Side-chain swaps in a minibinder against the arginine repressor

The starting design was a 66-residue minibinder that laid two helices against the arginine repressor, covering a group of target strands, the loops around them and a neighbouring helix. All structures and changes in binding described here were computed, not measured.

Target sequence: MRKADRHLLIKQIIEEFPIRTQEDLLTRLGDYQVTATQATISRDIRDLKIVKVPDADGLPRFVLFHGEDDDETKNEEEQRLIRMIEEIVLKVERVHFLTIIGTLPDNAHLFASILDDIKPPHMLSTIAGFDTVIVLSESEEDAKKIELYFKEHLLH

Starting binder sequence: GSPEARREYYSFKRFYYRVARPLLSEAVRLVREGAGNARERVLPLARENRALREPLARYRRPALAN

Predicted starting complex, target first:
């Protein structure tokens, strides 16, 4: 099976079922007669920007952060980024050219890695801890744009 | 996913957080103090933190070494 076909199937599975581990995903792929090594599936998860997010029950679930295929994929990627901000970002502040983002515990490094992969406009790099991500911008003006974007999605 | 791999993962995660905290603190301090070269001094801290995240991702992935 080609990589692109496997990726499409992975996207379908995690949207349709509450997949919580890589082993769950491998089991479901086996139902479609698809076999892959766990190393392959780990790379697929990274390549597809799949993340763990608490569902309504508070249990972590794999969800797509963004797809790779077309202009609808870019819109879906942004909508998923917005949902991730709403679900795990608790506060945003700025100090000159740094945007300081408070997150749910143990989610900061995942969020930073996704930001690094997407490379949203006005961002140079990130620093992540346990519950804090710092976004570095080239200028204070760029950081203000990032700050505003995240703040617009915090309070609803 | 062996029990041994899970223990290594959590041990490395604790190490990561211990190292990451001072990197975050230093980045904020440099910028709040208004150092003229603050961005140039923060970039290496960000690079160091990203390098630490790479092994962390590998431990997470795991695990499924069975």
């Amino acid at each position: 099976m080609r990589k692109a076909d496997r990726h499409l199937l992975i996207k379908q599975i995690i949207e349709e079922f509450p997949i919580r581990t890589q082993e769950d995903l491998l089991t479901r792929l086996g139902d479609y007669q698809v076999t892959a090594t766990q190393a392959t599936i780990s790379r697929d998860i990274r390549d597809l920007k799949i993340v763990k997010v608490p569902d309504a029950d508070g249990l972590p679930r794999f969800v797509l952060f963004h797809g790779e295929d077309d202009d609808e994929t870019k819109n879906e990627e942004e909508q998923r980024l917005i949902r991730m901000i709403e679900e795990i970002v608790l506060k945003v502040e700025r100090v000159h050219f740094l945007t300081i983002i408070g997150t749910l515990p143990d989610n900061a490094h995942l969020f930073a890695s996704i930001l690094d992969d997407i490379k949203p406009p006005h961002m140079l790099s990130t620093i992540a801890g346990f519950d804090t991500v710092i976004v570095l911008s080239e200028s204070e003006e760029d950081a203000k744009k990032i700050e505003l974007y995240f703040k617009e999605h915090l309070l609803h | 996913g062996s029990p041994e791999a899970r223990r290594e993962y959590y041990s490395f995660k604790r190490f990561y957080y211990r190292v990451a905290r001072p990197l975050l603190s230093e980045a904020v301090r440099l910028v709040r103090e208004g150092a003229g070269n603050a961005r140039e001094r923060v970039l290496p801290l960000a690079r160091e933190n990203r390098a630490l995240r790479e092994p962390l991702a590998r431990y997470r992935r795991p695990a499924l070494a069975n």

On the binder's first helix, K13, Y16 and Y17 met the target around D106, H109 and A128 to F130. Binder L24 rested on target I127 and I134, and binder V31 on target V95 to L98. The second helix ran from target F97 and E138 across L136 and I127 to D116, which formed salt bridges with binder R50 and R53. Each variant was built on the best design so far and compared with it, and swaps always refer to the binder.

The variant R53E/R61K was predicted to be very harmful. Binder R53 had paired with target D116 and hydrogen-bonded to T126, while binder R61 had touched target S42. The variant could not be placed reliably, so its contacts are unknown. A glutamate facing an aspartate is a plausible cause, although the two swaps were not separated.

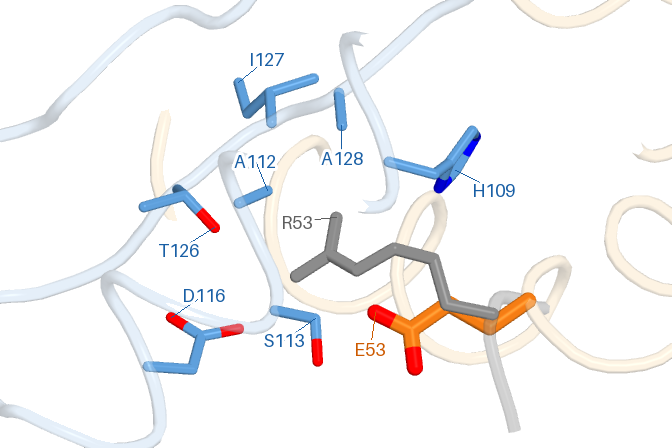
R53E near target H109, D116 and T126, with the old side chain in gray, the new one in orange and target residues in blue. Here and below, any dashes link polar atoms that lie close in one sampled model; some don't hold up in repeat predictions, and the text doesn't count them.

With R53Q/L56I, computed binding fell steeply, and again no dependable pose emerged. Glutamine can donate hydrogen bonds but has no charge to offer target D116, so losing the salt bridge may be costly even without repulsion. Branching at binder position 56, where leucine had lain against target H109, may also have contributed.

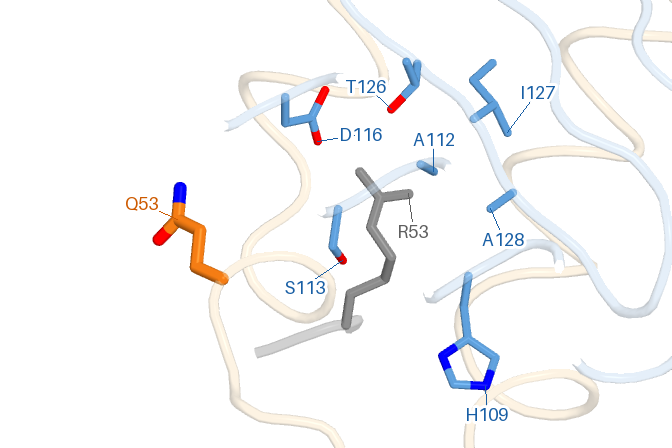
R53Q laid onto the earlier design's pose, near target H109, D116 and T126.

L24Q improved the modelled interface. Glutamine kept the leucine's packing against target I127 and I134 and added hydrogen bonds to the target backbone at I127 and T132. Binder R53 also gained a bond to the backbone of target T126. The gain probably came from an amide satisfying exposed backbone groups while its carbons still covered the hydrophobic surface. This variant became the best design so far.

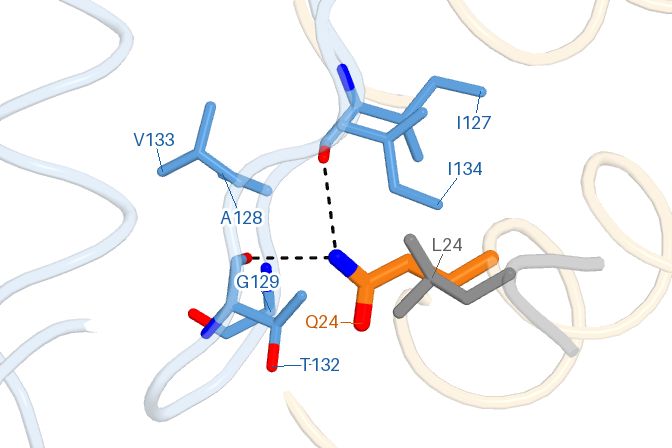
L24Q beside target I127, T132 and I134.

V28L/A46M was predicted to destabilize the complex severely. Both larger side chains touched more of the target: binder L28 settled on I100 and I134, which valine had only grazed, and binder M46 spread from I127 to S125, T126 and L136. However, the pose shifted, binder V42 left target L136, and binder R53 lost its bond to the backbone of target T126. The added bulk may have levered the helices out of place.

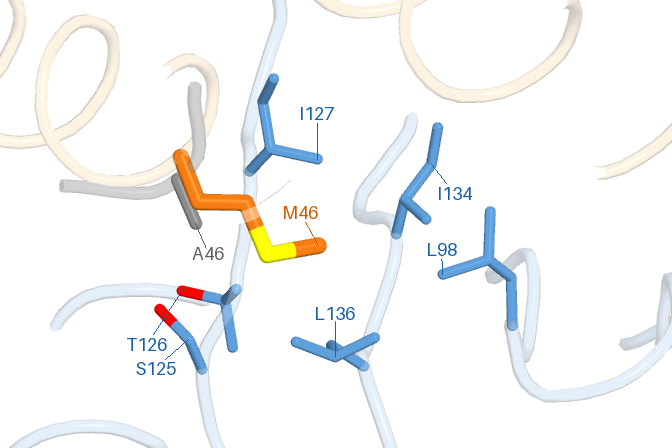
A46M among target S125, T126, I127 and L136.

Under R50F/R53E the modelled interface deteriorated badly. Both salt bridges to target D116 disappeared, and the phenylalanine hardly reached that residue. In a shifted pose, binder E53 paired with target R46 instead, while binder K13 and Y16 lost their polar links to target D106 and A128. Stripping the positive charge opposite D116 seems to have helped dislodge the binder.

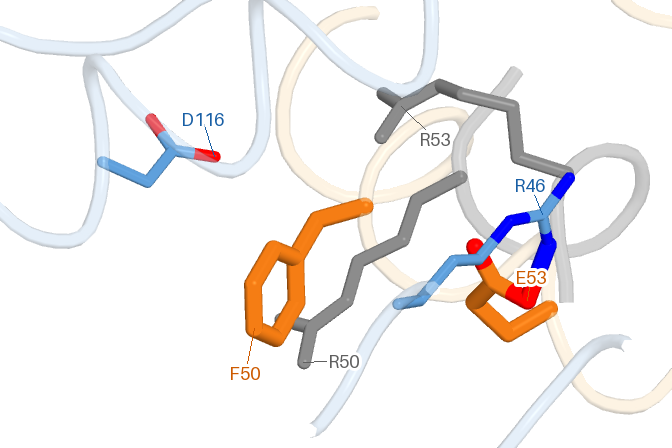
R50F and R53E with target R46 and D116, the old binder laid onto the new pose.

E4R/F15Y raised computed binding. Neither position made a lasting contact with the target before or after, and binder R53 even lost its bond to the backbone of target T126, so the contacts do not explain the gain. Both swaps were carried forward.

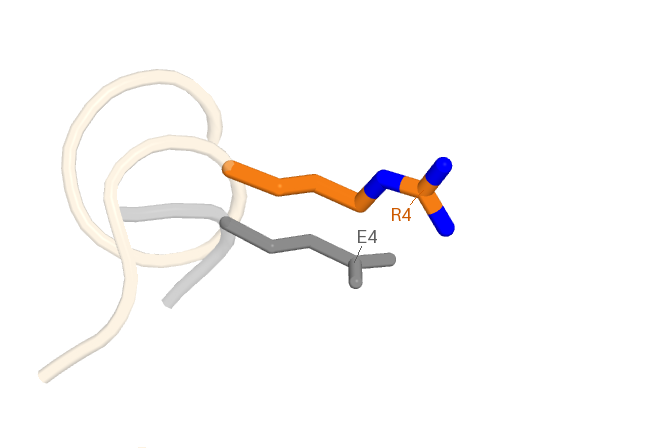
E4R, with no target residue close enough to be drawn.

Y17F/P22L was predicted to be helpful. Binder F17 kept the ring's packing on target H109, G129 and F130 but gave up the hydroxyl's bonds to D106 and H109. Binder position 22 stayed clear of the target. The pose shifted, bringing binder Q24 against target T132. Replacing a proline within a helix could have improved the binder's shape, though neither swap can be credited alone. The pair was kept.

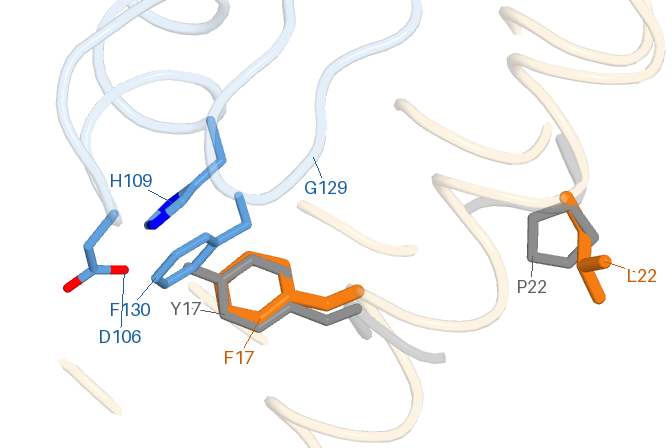
Y17F and P22L, shown with target D106, H109, G129 and F130.

Q24R/R53N sent computed binding sharply down. Binder R24 still bonded to target T132 but lost the glutamine's hold on I127. The short, neutral N53 gave up the salt bridge to target D116 and bonded to target R46 instead, and new contacts appeared around target Q38 to S42. With two interface positions altered together, the loss cannot be divided between them.

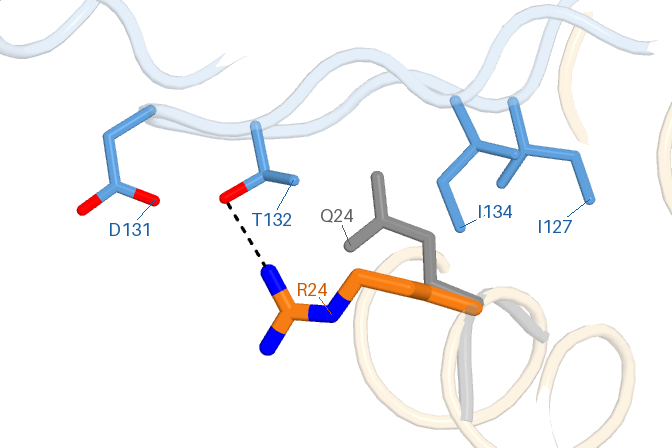
Q24R near target I127, T132 and I134, the old binder laid onto the new pose.

F17Y/P62A was predicted to stabilize the complex. The restored tyrosine bonded to target D106 and H109 again, while binder position 62 remained out of contact. Binder Y16 gained packing on target A128, and binder R53 regained target A112 and the backbone of T126. Since the earlier removal of this hydroxyl had also accompanied a gain, the proline swaps may have mattered more, but neither was tested alone. This became the best design so far.

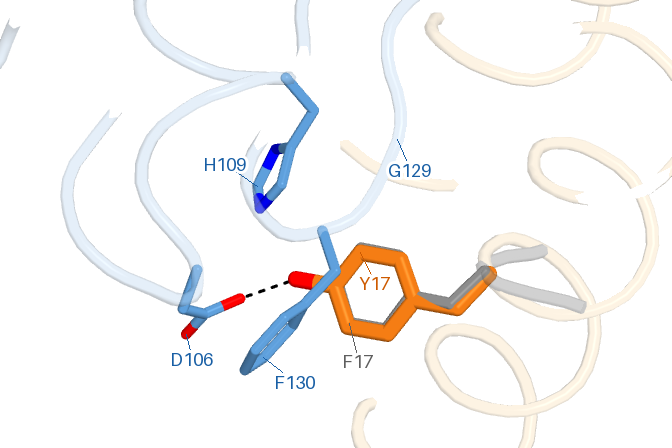
F17Y beside target D106, H109, G129 and F130.

Y17I/R60A was predicted to be harmless but brought no gain, and was not kept. Of the tyrosine's partners, isoleucine retained only target F130, and binder A60 lost the arginine's contact with target L110. Binder Y16 picked up target G129, perhaps in compensation. Neither original side chain appeared essential.

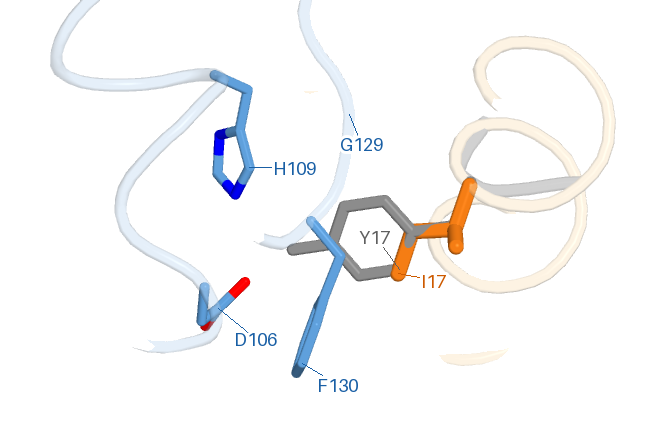
Y17I beside target D106, H109, G129 and F130.

Q24K/N49Y was predicted to be highly destabilizing. It removed two binder amides that had bonded to the target backbone, Q24 at I127 and T132, and N49 at A128. No trustworthy pose was obtained. A charged amine and a bulky ring may fit poorly along this strand, but either could have caused the loss.

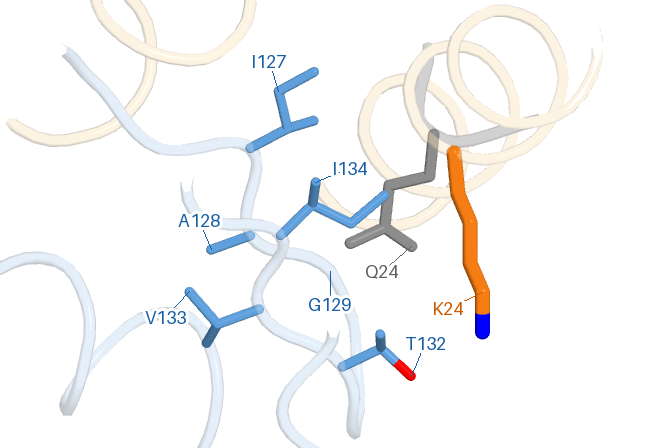
Q24K laid onto the earlier design's pose, near target I127, T132 and I134.

Q24Y lowered computed binding. The ring lay on target T132 and I134 but made neither backbone hydrogen bond and no longer touched I127, while binder N49 lost its packing on target A128. This single swap suggested that a large, rigid side chain cannot settle against the strand as glutamine does.

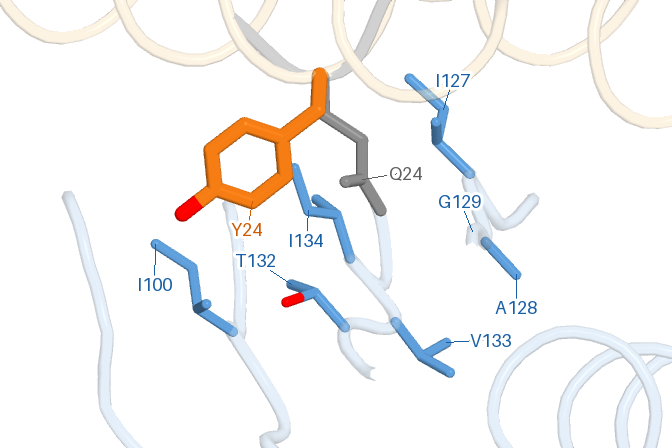
Q24Y among target I127, T132 and I134.

Y17R/L43M left the modelled interface about as good as before and was not adopted. Binder R17 touched only target F130 and formed no salt bridge with nearby D106. Binder M43 covered target L136 as leucine had, as might be expected of a similarly sized hydrophobic residue.

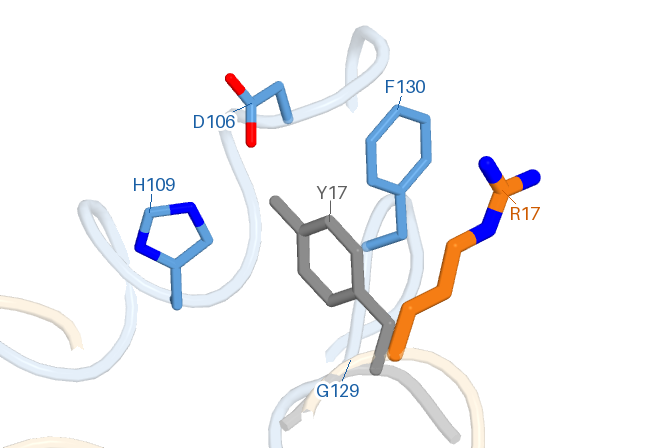
Y17R near target D106, H109, G129 and F130.

For A27Y/V31D, the predicted harm was large. Binder Y27 reached target L98, I127, I134 and L136, where alanine had made only glancing contact. Binder D31 lost target V95 and placed a charge against F97 and L98, and binder Y16 and N49 both lost their packing on target A128. Burying a carboxylate in a hydrophobic patch is a likely penalty, and crowding by the tyrosine may have added to it.

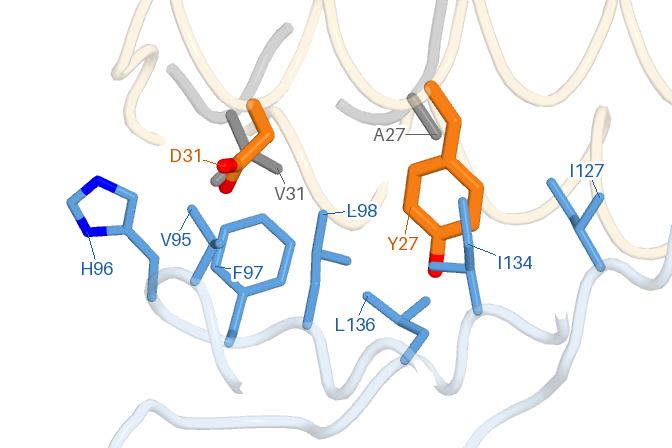
A27Y and V31D against target V95 to L98, I127, I134 and L136.

K13F/R39I caused a major drop in computed binding and left the pose uncertain. Binder K13 had formed a salt bridge with target D106, and binder R39 had lain along target F97 while bonding to the backbone of E138. Hydrophobic side chains can supply neither polar link. The binder may have depended on one or both of these widely spaced attachments.

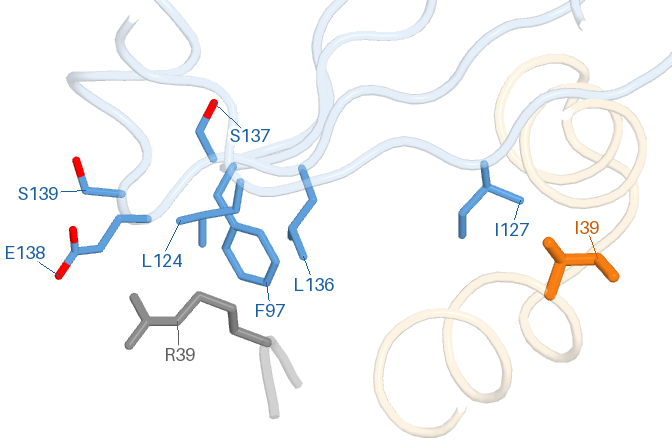
R39I laid onto the earlier design's pose, near target F97, L136 and E138.

Y17F/Q24I was predicted to be neutral, and the best design so far stood. Binder F17 kept the ring contacts, and binder I24 packed on target I127, T132 and I134, but both positions lost their hydrogen bonds. Close packing from a compact side chain could apparently stand in for the glutamine's bonds, at least in this pairing, so those bonds were not indispensable.

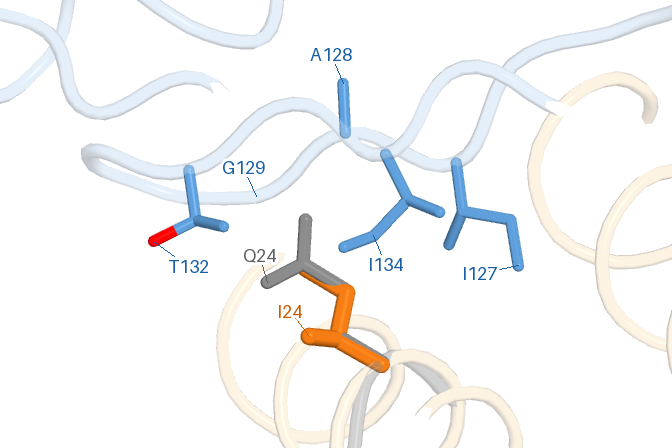
Q24I near target I127, T132 and I134, the old binder laid onto the new pose.

With V31L/R60E, the modelled interface deteriorated. Binder L31 touched the same target residues as valine, V95 to L98. Binder E60 lost target L110, and binder Y17 lost its bond to target H109. Similar losses had been tolerated with Y17I/R60A, so the extra length at position 31 or the new negative charge at position 60 seemed the likelier cause.

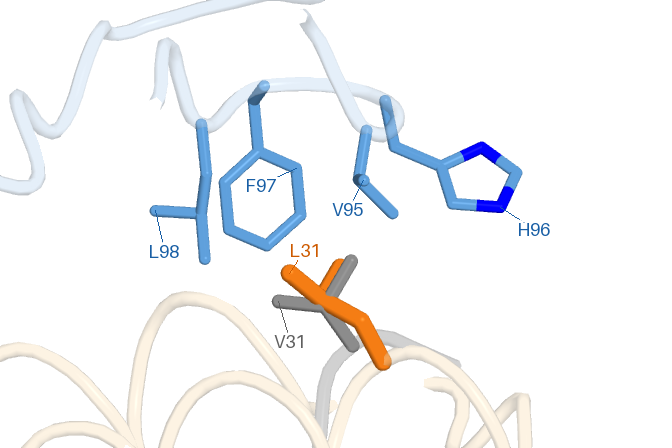
V31L against target V95, H96, F97 and L98.

Y17R alone left computed binding essentially unchanged and was not kept. The arginine again touched only target F130, while binder Y16 and R53 gained contacts with target G129 and A128, respectively. This single swap supported the view that position 17 was permissive, perhaps because its neighbours could adjust.

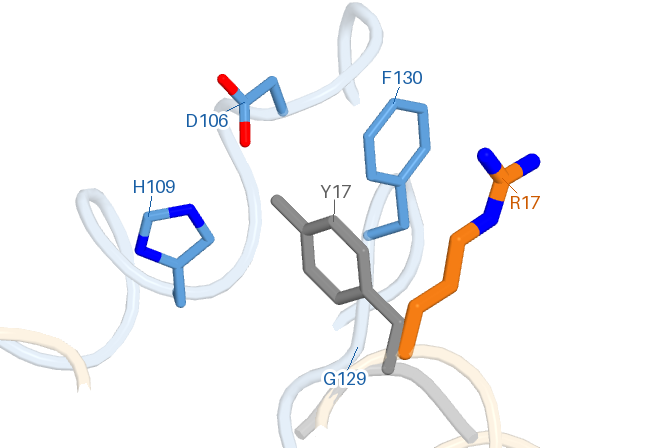
The single swap Y17R, with target D106, H109, G129 and F130.

L43R/R50E was predicted to be harmless, with no benefit, and was set aside. Binder R43 only brushed target L124 and L136. Binder R50 had by then little contact with target D116, and E50 brought a like charge close to it but bonded to the backbone of target T126, a link that binder R53 lost. This tolerance suggested that R53 was the more important of the two arginines.

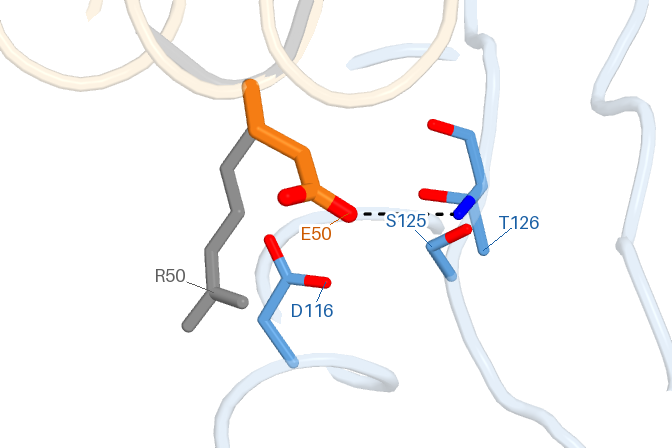
R50E near target D116, S125 and T126.

The best design overall was the one reached with F17Y/P62A. It differed from the start by E4R/F15Y/P22L/L24Q/P62A, had a confidently modelled interface and was predicted to bind far better. Of those swaps, only L24Q touched the target, and only it had been tested alone.

Final binder sequence: GSPRARREYYSFKRYYYRVARLLQSEAVRLVREGAGNARERVLPLARENRALREPLARYRRAALAN

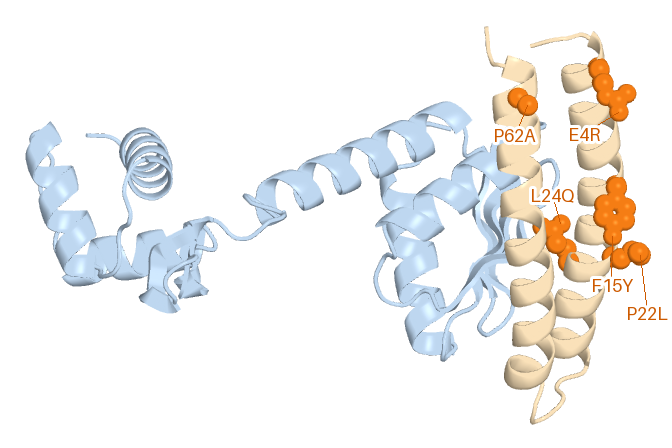
The whole final complex, with the target in pale blue, the binder in pale orange and the side chains that differ from the start as orange spheres.

Against this target, the predictions favored a binder that covers the hydrophobic strands and makes polar links along their borders. They favored arginine at binder position 53, facing target D116 and T126: every variant that replaced it fared far worse, though always with a second swap. At position 24 they favored glutamine, which both packs on target I127 and bonds to the backbone. Isoleucine was tolerated there in one pairing, whereas tyrosine and the variants carrying lysine or arginine were disfavored.

On the evidence of paired swaps, the predictions also favored a small hydrophobic residue at binder position 31 against target V95 to L98, asparagine at 49 beside target A128, and lysine at 13 and arginine at 39 for target D106 and E138. Binder positions 17, 43 and 50 accepted varied side chains, and the gains that accompanied swaps away from the interface, including two proline replacements, remained unexplained by direct contact. The changes to avoid, by these predictions, were removing the positive charge at position 53, putting a charge at 31, and adding bulk at 27, 28 or 46, where more contact came with much weaker computed binding.